The target is a glyoxalase-like domain-containing protein from Streptomycetaceae, possibly just one domain of it, and the binder is a nanobody.

Target sequence: MLRIEAVDPSRISRFWTLLHVDTPMQVSLAKVPAMWIVVQPLIRSVEDEASFLVTQGAEVVGEFEHGLLMRDPEGNPFYLEPNPDLHLLDDGPADLEP

Starting nanobody: QVQLVESGGGLVQAGDSLRLSCAASGLISSIANMGWFRQAPGREREFVASILVKVNAGYGTDSVKGRFAISRDNAKNTMYLQMNSLKPEDTAVYYCAAKKPGRSFRSYAYWGQGTQVTVSS

Residues are numbered sequentially along each chain, not by an antibody scheme. The target's site spans a helix carrying E47, D48, A50, S51 and V54, a strand from V60 to E63, and the loop that follows. The nanobody initially meets it with CDR2 and CDR3. All structures and effects described here come from computation, not from experiment.

Each step makes substitutions in the parent sequence, the best design so far, and is compared with it.

Q: What happens when the binder's CDR2 receives L52N and Y59H?

A: The variant ranks lower. In the parent sequence, L52 rests against target E47 and A50, while Y59 lies along the strand and hydrogen-bonds to target E63. The variant cannot be placed reliably, perhaps because asparagine is more polar than leucine and histidine has less reach than tyrosine.

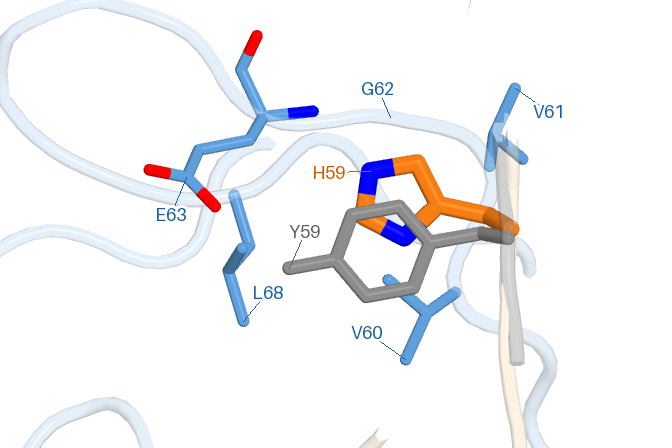
Y59H overlaid on the parent pose near target V60 and E63, with the old side chain gray, the new one orange and target residues blue. In every panel, a dashed line is a polar contact in that particular model; the text counts only contacts that most of the models share.

Q: How do S50P, A57L and Y59M in CDR2 fare alongside S107R in CDR3?

A: They come out behind in the prediction, with no dependable pose. S50 only grazes target E63, A57 sits against target V54, and S107 has no regular partner. Methionine lacks the hydroxyl that Y59 offers E63, and proline may distort the backbone, but these effects cannot be separated.

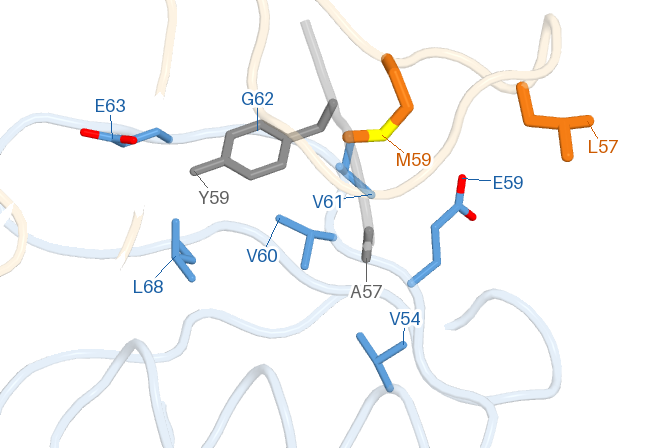
Y59M and A57L overlaid on the parent pose near target V54, V60 and E63.

Q: What follows from L27R in CDR1 and P101N in CDR3?

A: The modelled interface improves. Neither old residue holds a lasting contact. Now N101 hydrogen-bonds to target S45 and D48, and R27 brushes target A94 and E97. Unlike proline, asparagine can donate hydrogen bonds, a plausible source of the gain, although it is not tested alone. Both substitutions enter the parent sequence.

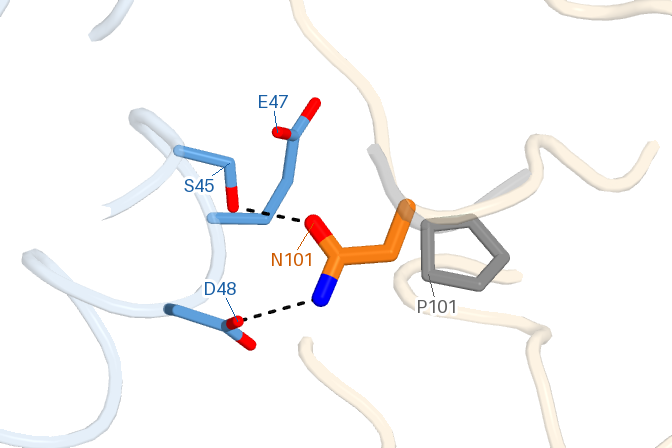
P101N beside target S45, E47 and D48.

Q: How does the design respond to R27D in CDR1, S50R and Y59V in CDR2, and R103P in CDR3?

A: It ranks far lower and has no trustworthy placement. R27, S50 and R103 touch the target only lightly, whereas Y59 covers target V60, G62, E63 and L68. Valine can match neither that span nor the hydrogen bond to E63, and D27 brings negative charge toward an acidic region. Either could contribute.

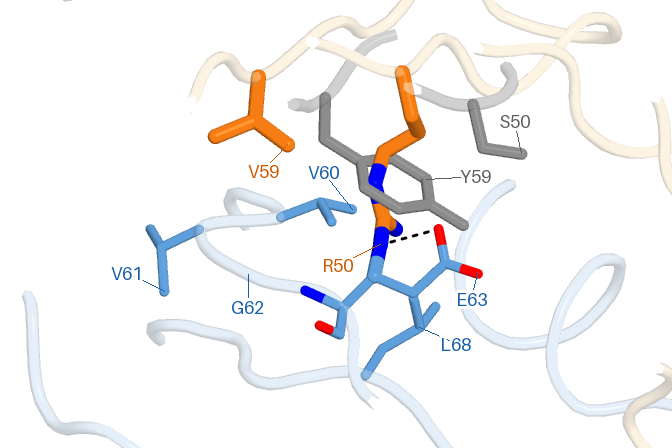
Y59V and S50R near target V60, E63 and L68.

Q: What is the effect of N33I in CDR1 with K100R in CDR3?

A: The pair comes out ahead in the prediction. N33 merely skims target E47, but I33 settles against it, plausibly using the glutamate's hydrocarbon portion. K100's salt bridge to target D95 and hydrogen bond to the target P93 backbone give way to faint contacts from R100. Binder F47 also loses target E63, and binder L52 and K99 lose target E47, so the contacts explain the gain poorly. Both substitutions are carried forward.

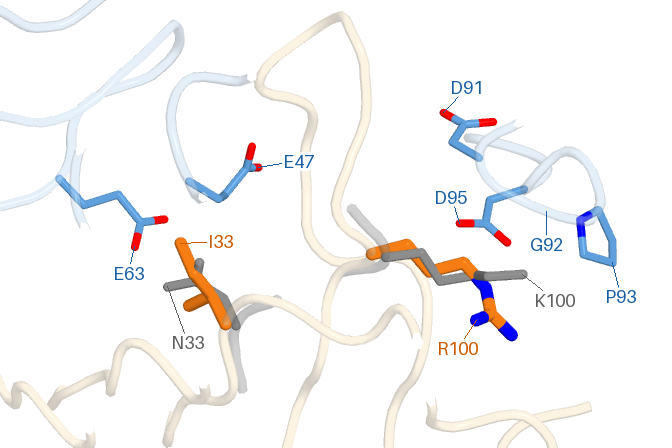
K100R and N33I with target E47, P93 and D95.

Q: Where do G58A in CDR2 and Y110L in CDR3 leave the design?

A: Its rank is about unchanged. Position 58 grazes target V60 with either residue, and leucine gives up Y110's faint contact with target D95. Binder L52 gains contacts while R103 and F105 lose some. Both substituted positions appear peripheral, and the parent sequence is kept.

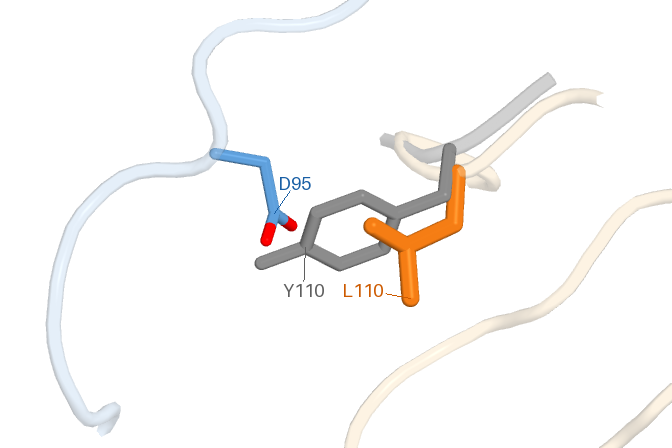
Y110L beside target D95.

Q: What comes of S30F in CDR1 and L52M in CDR2?

A: The modelled interface deteriorates. Position 30 stays out of regular contact. M52 keeps leucine's partners, target A50 and V60, and adds target E47. Binder Y59 gains target V61, while binder F105 loses target E63. These shifts offer no clear explanation, and they show that an added contact need not mean a better design.

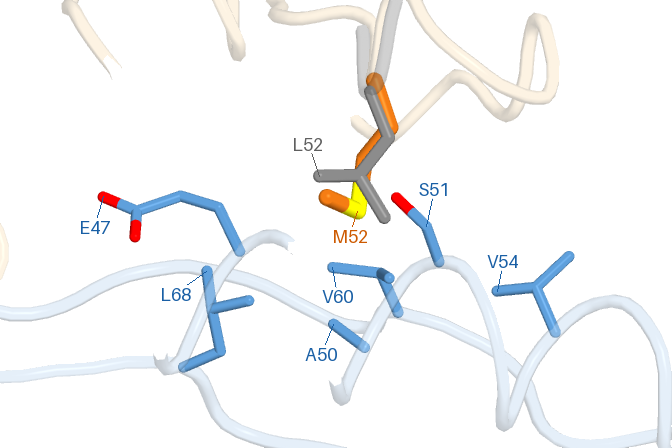
L52M among target E47, A50 and V60.

Q: How does CDR3 take N101W, F105Y, Y108Q and Y110Q?

A: The variant falls far behind in the prediction, and its position is unresolved. In the parent sequence, N101 hydrogen-bonds to target S45 and D48, F105 nestles among target residues including V46, E47 and L68, and Y108 hydrogen-bonds to target E63. Y110 is marginal. Tryptophan may be too bulky, the added hydroxyl at 105 hard to accommodate, or glutamine too short, but no single cause is isolated.

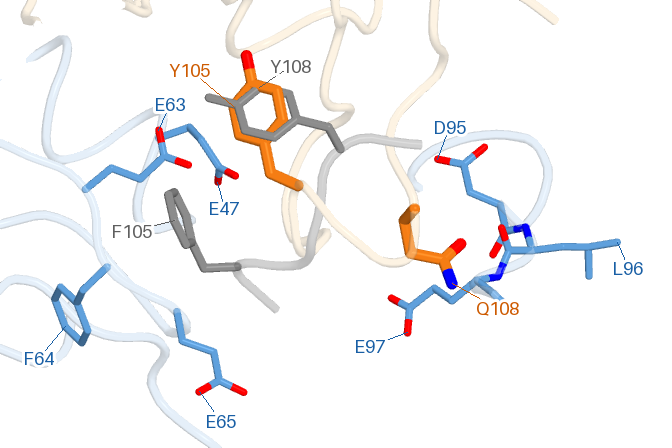
F105Y and Y108Q overlaid on the parent pose near target E47, E63 and E65.

Q: What results from R27G in CDR1 and K99E in CDR3?

A: The design ranks much lower. Glycine loses R27's contact with target P93. K99's salt bridge to target E63 disappears, and E99 sits against target E47, putting like charges together. Repulsion is a likely contributor, though the substitution at 27 may share the blame.

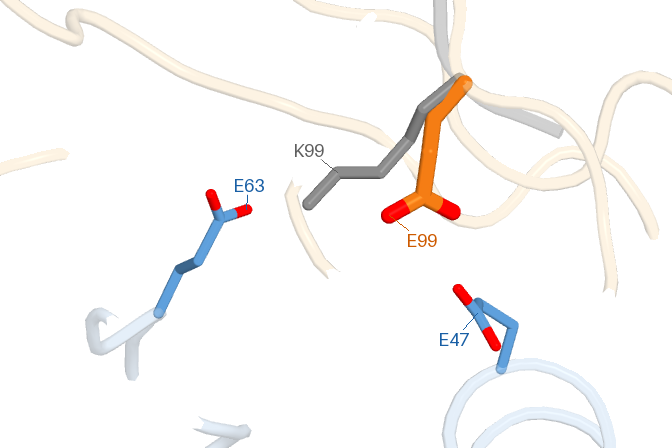
K99E with target E47 and E63.

Q: What about I33K in CDR1, S50Y in CDR2, and G102S and Y108E in CDR3?

A: The modelled interface deteriorates sharply, leaving no credible pose. I33 lies against target E47 in the parent sequence, and Y108 hydrogen-bonds to target E63, which a glutamate would tend to repel. S50 and G102 make only light contacts, yet may lack room for anything larger. Adding a lysine is not enough to offset the other changes, if it helps at all.

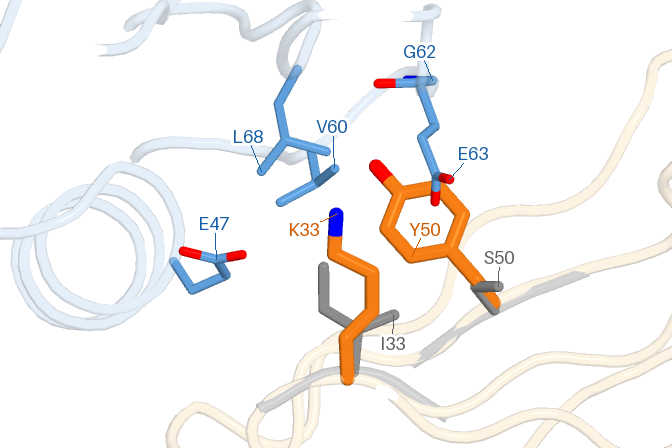
I33K and S50Y overlaid on the parent pose near target E47, V60 and E63.

Q: How do R103I and Y108R in CDR3 compare with the parent sequence?

A: They rank far lower, without a reliable placement. Before the change, R103 leans on target L88, and Y108 both lies against and hydrogen-bonds to target E63. Arginine could in principle pair with E63, so the result suggests that the tyrosine's shape matters, unless R103I is responsible.

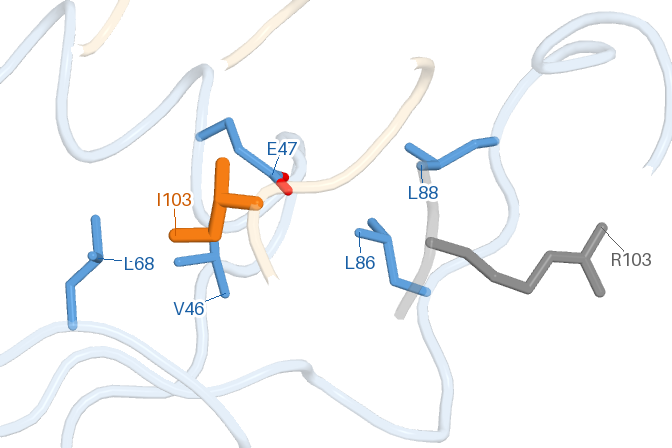
R103I overlaid on the parent pose near target V46, L86 and L88.

Q: What happens with L52N in CDR2 and K99R in CDR3?

A: The pair comes out far behind in the prediction, and the pose is uncertain. Asparagine is a poor chemical match for L52's nonpolar partners, target A50 and V60. Arginine keeps the charge that K99 presents to target E63 but alters its geometry. L52N also features in the first step, which raises suspicion without isolating it.

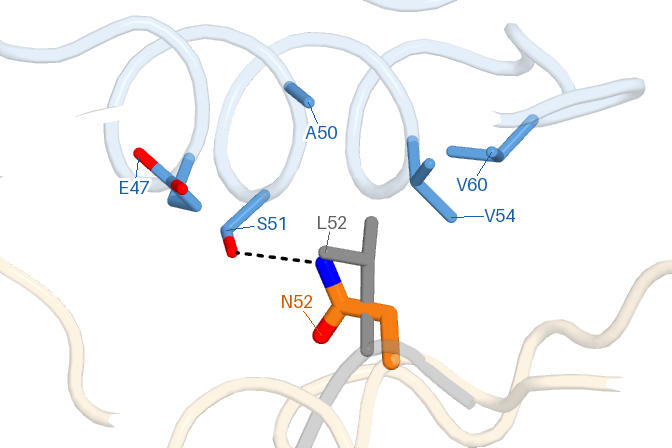
L52N beside target A50, V54 and V60.

Q: What is the outcome of S30G and I33E in CDR1, S50D in CDR2 and R100K in CDR3?

A: The rank drops steeply, and no convincing pose emerges. I33 contacts target E47 and S50 grazes target E63, so acids at these positions would probably face like charges. S30 has no regular partner, and R100K restores the original lysine where arginine only brushes target E47 and D95.

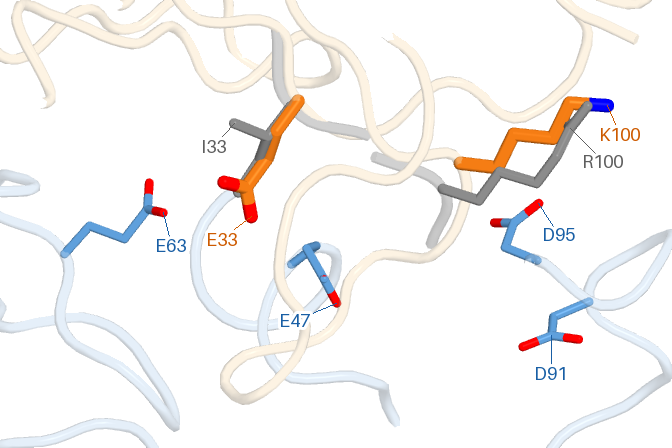
I33E and R100K overlaid on the parent pose near target E47, D91 and D95.

Q: How does the binder fare with S30R in CDR1, L52Y and Y59R in CDR2, and G102S in CDR3?

A: It ranks much lower and cannot be positioned with confidence. Tyrosine may crowd the spot where L52 meets target A50 and V60, while arginine replaces the Y59 ring along the target strand. S30 and G102 make little or no contact in the parent sequence. Extra positive charge evidently does not guarantee a better fit to this acidic site.

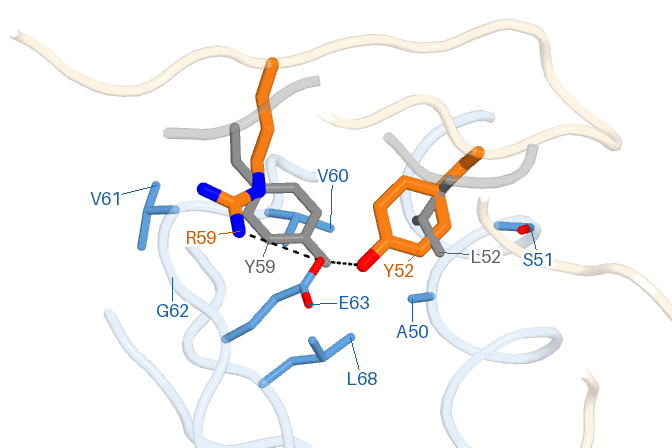
Y59R and L52Y near target A50, V60 and E63.

Q: What does A57V in CDR2 do together with R100Y, F105V and R106S in CDR3?

A: The modelled interface deteriorates. V57 retains the contact with target V54, and Y100 finds target L96. However, V105 holds none of the phenylalanine's extensive contacts, and S106 exchanges a salt bridge to target E97 for a slight touch of target E65. The binder shifts: its S50 gains a hydrogen bond to target E63, while its K99 loses the salt bridge there. Losing the ring at 105 plausibly removes an anchor.

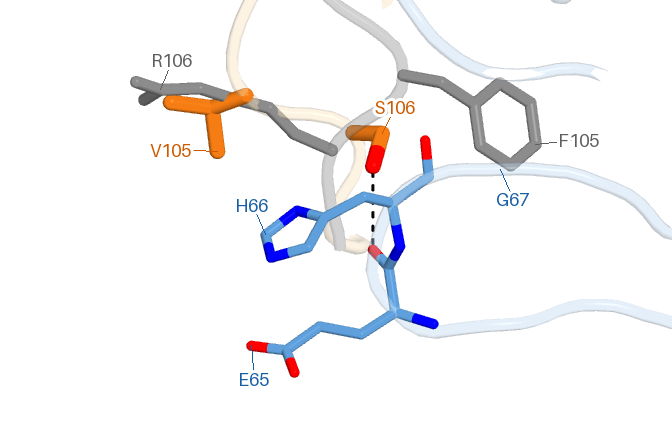
F105V and R106S near target E65, H66 and G67, with the old binder overlaid on the new pose.

Q: What follows when CDR3 receives S104P, R106L, S107D and A109D?

A: The variant ranks higher. R106's salt bridge to target E97 is lost, but L106 lies against target E63, F64 and E65 and hydrogen-bonds to E63 through its backbone. P104, D107 and D109 hold no lasting contacts, though they may shape the loop. Binder K99 moves its salt bridge from target E63 to E47, and framework F47 regains target E63. The new packing may explain the gain, but credit belongs to the set, which joins the parent sequence.

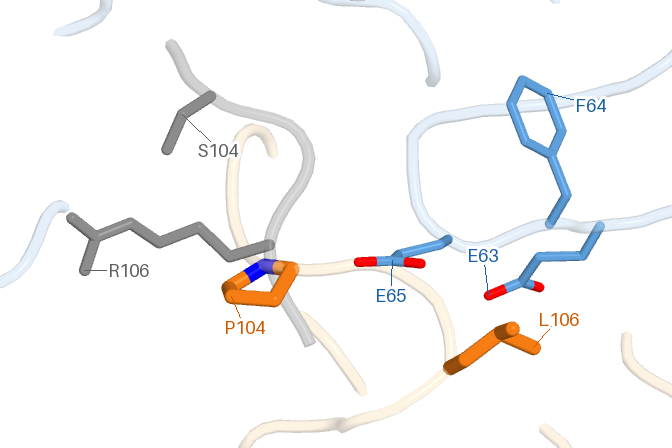
R106L and S104P near target E63, F64 and E65, with the old binder overlaid on the new pose.

Q: What is the effect of L52H in CDR2 and L106I in CDR3?

A: They come out far behind in the prediction, with no dependable placement. Histidine puts a polar ring where leucine meets target A50 and V60. Isoleucine branches closer to the backbone than leucine and might disturb L106's hydrogen bond to target E63. Either substitution could be responsible.

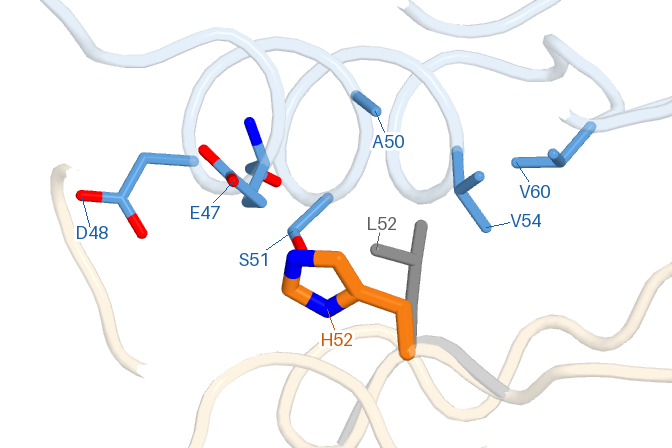
L52H overlaid on the parent pose near target A50, V54 and V60.

Q: How do A32K in CDR1 and R100Y, G102Y and L106N in CDR3 perform?

A: The modelled interface deteriorates greatly. K32 keeps the contact with target E47 and adds a salt bridge to target D48, but Y100 forfeits the one R100 now makes with target D95. Y102 meets target V46 while losing glycine's backbone hydrogen bond to target E47. N106 only brushes target E65, giving up leucine's packing and backbone bond. The losses apparently outweigh the new salt bridge.

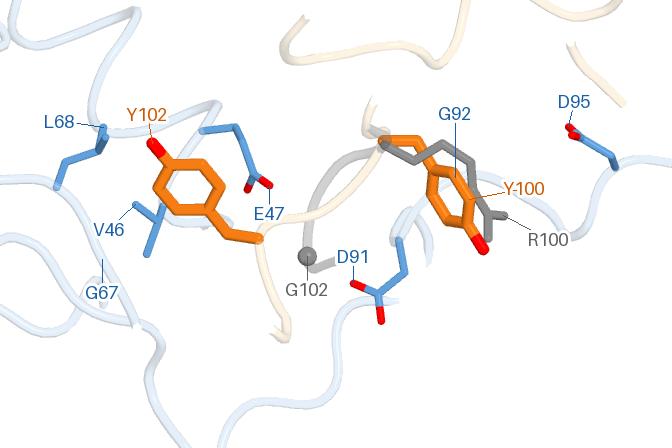
G102Y and R100Y near target V46, E47, D91 and D95.

The best design overall comes from step 16 and carries L27R, N33I, K100R, P101N, S104P, R106L, S107D and A109D. It ranks far higher than the starting nanobody, although its predicted interface is only moderately confident.

Final sequence: QVQLVESGGGLVQAGDSLRLSCAASGRISSIAIMGWFRQAPGREREFVASILVKVNAGYGTDSVKGRFAISRDNAKNTMYLQMNSLKPEDTAVYYCAAKRNGRPFLDYDYWGQGTQVTVSS

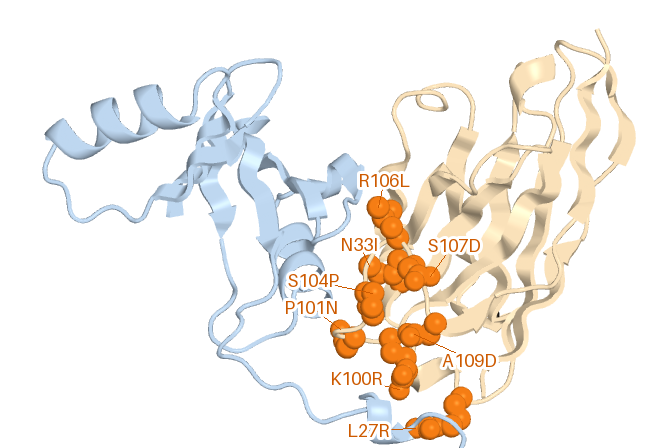
The whole final complex, with the target pale blue, the binder pale orange and side chains that differ from the start as orange spheres.

The predictions favor a binder that surrounds the target's acidic residues with both polar and packing contacts, though no substitution is tested alone. Target E63 takes hydrogen bonds from binder Y59, Y108 and the L106 backbone. Target E47 pairs with binder K99, hydrogen-bonds to the G102 backbone, and lies against A32 and I33. Target D48 is met by binder K54 and the amide of N101, and target D95 by binder R27 and R100.

Nonpolar shape appears to matter as well. The favored binder has leucine at 52 against target A50 and V60, compact V55 and A57 against target V54, phenylalanine at 105 among target V46, H66, G67 and L68, and leucine at 106 along target F64 and E65. Every variant that replaces binder L52, Y59, G102, F105 or Y108 ranks lower. The predictions therefore argue against disturbing these positions, placing acids opposite target E47 or E63, or adding positive charge at the expense of a well-fitted side chain.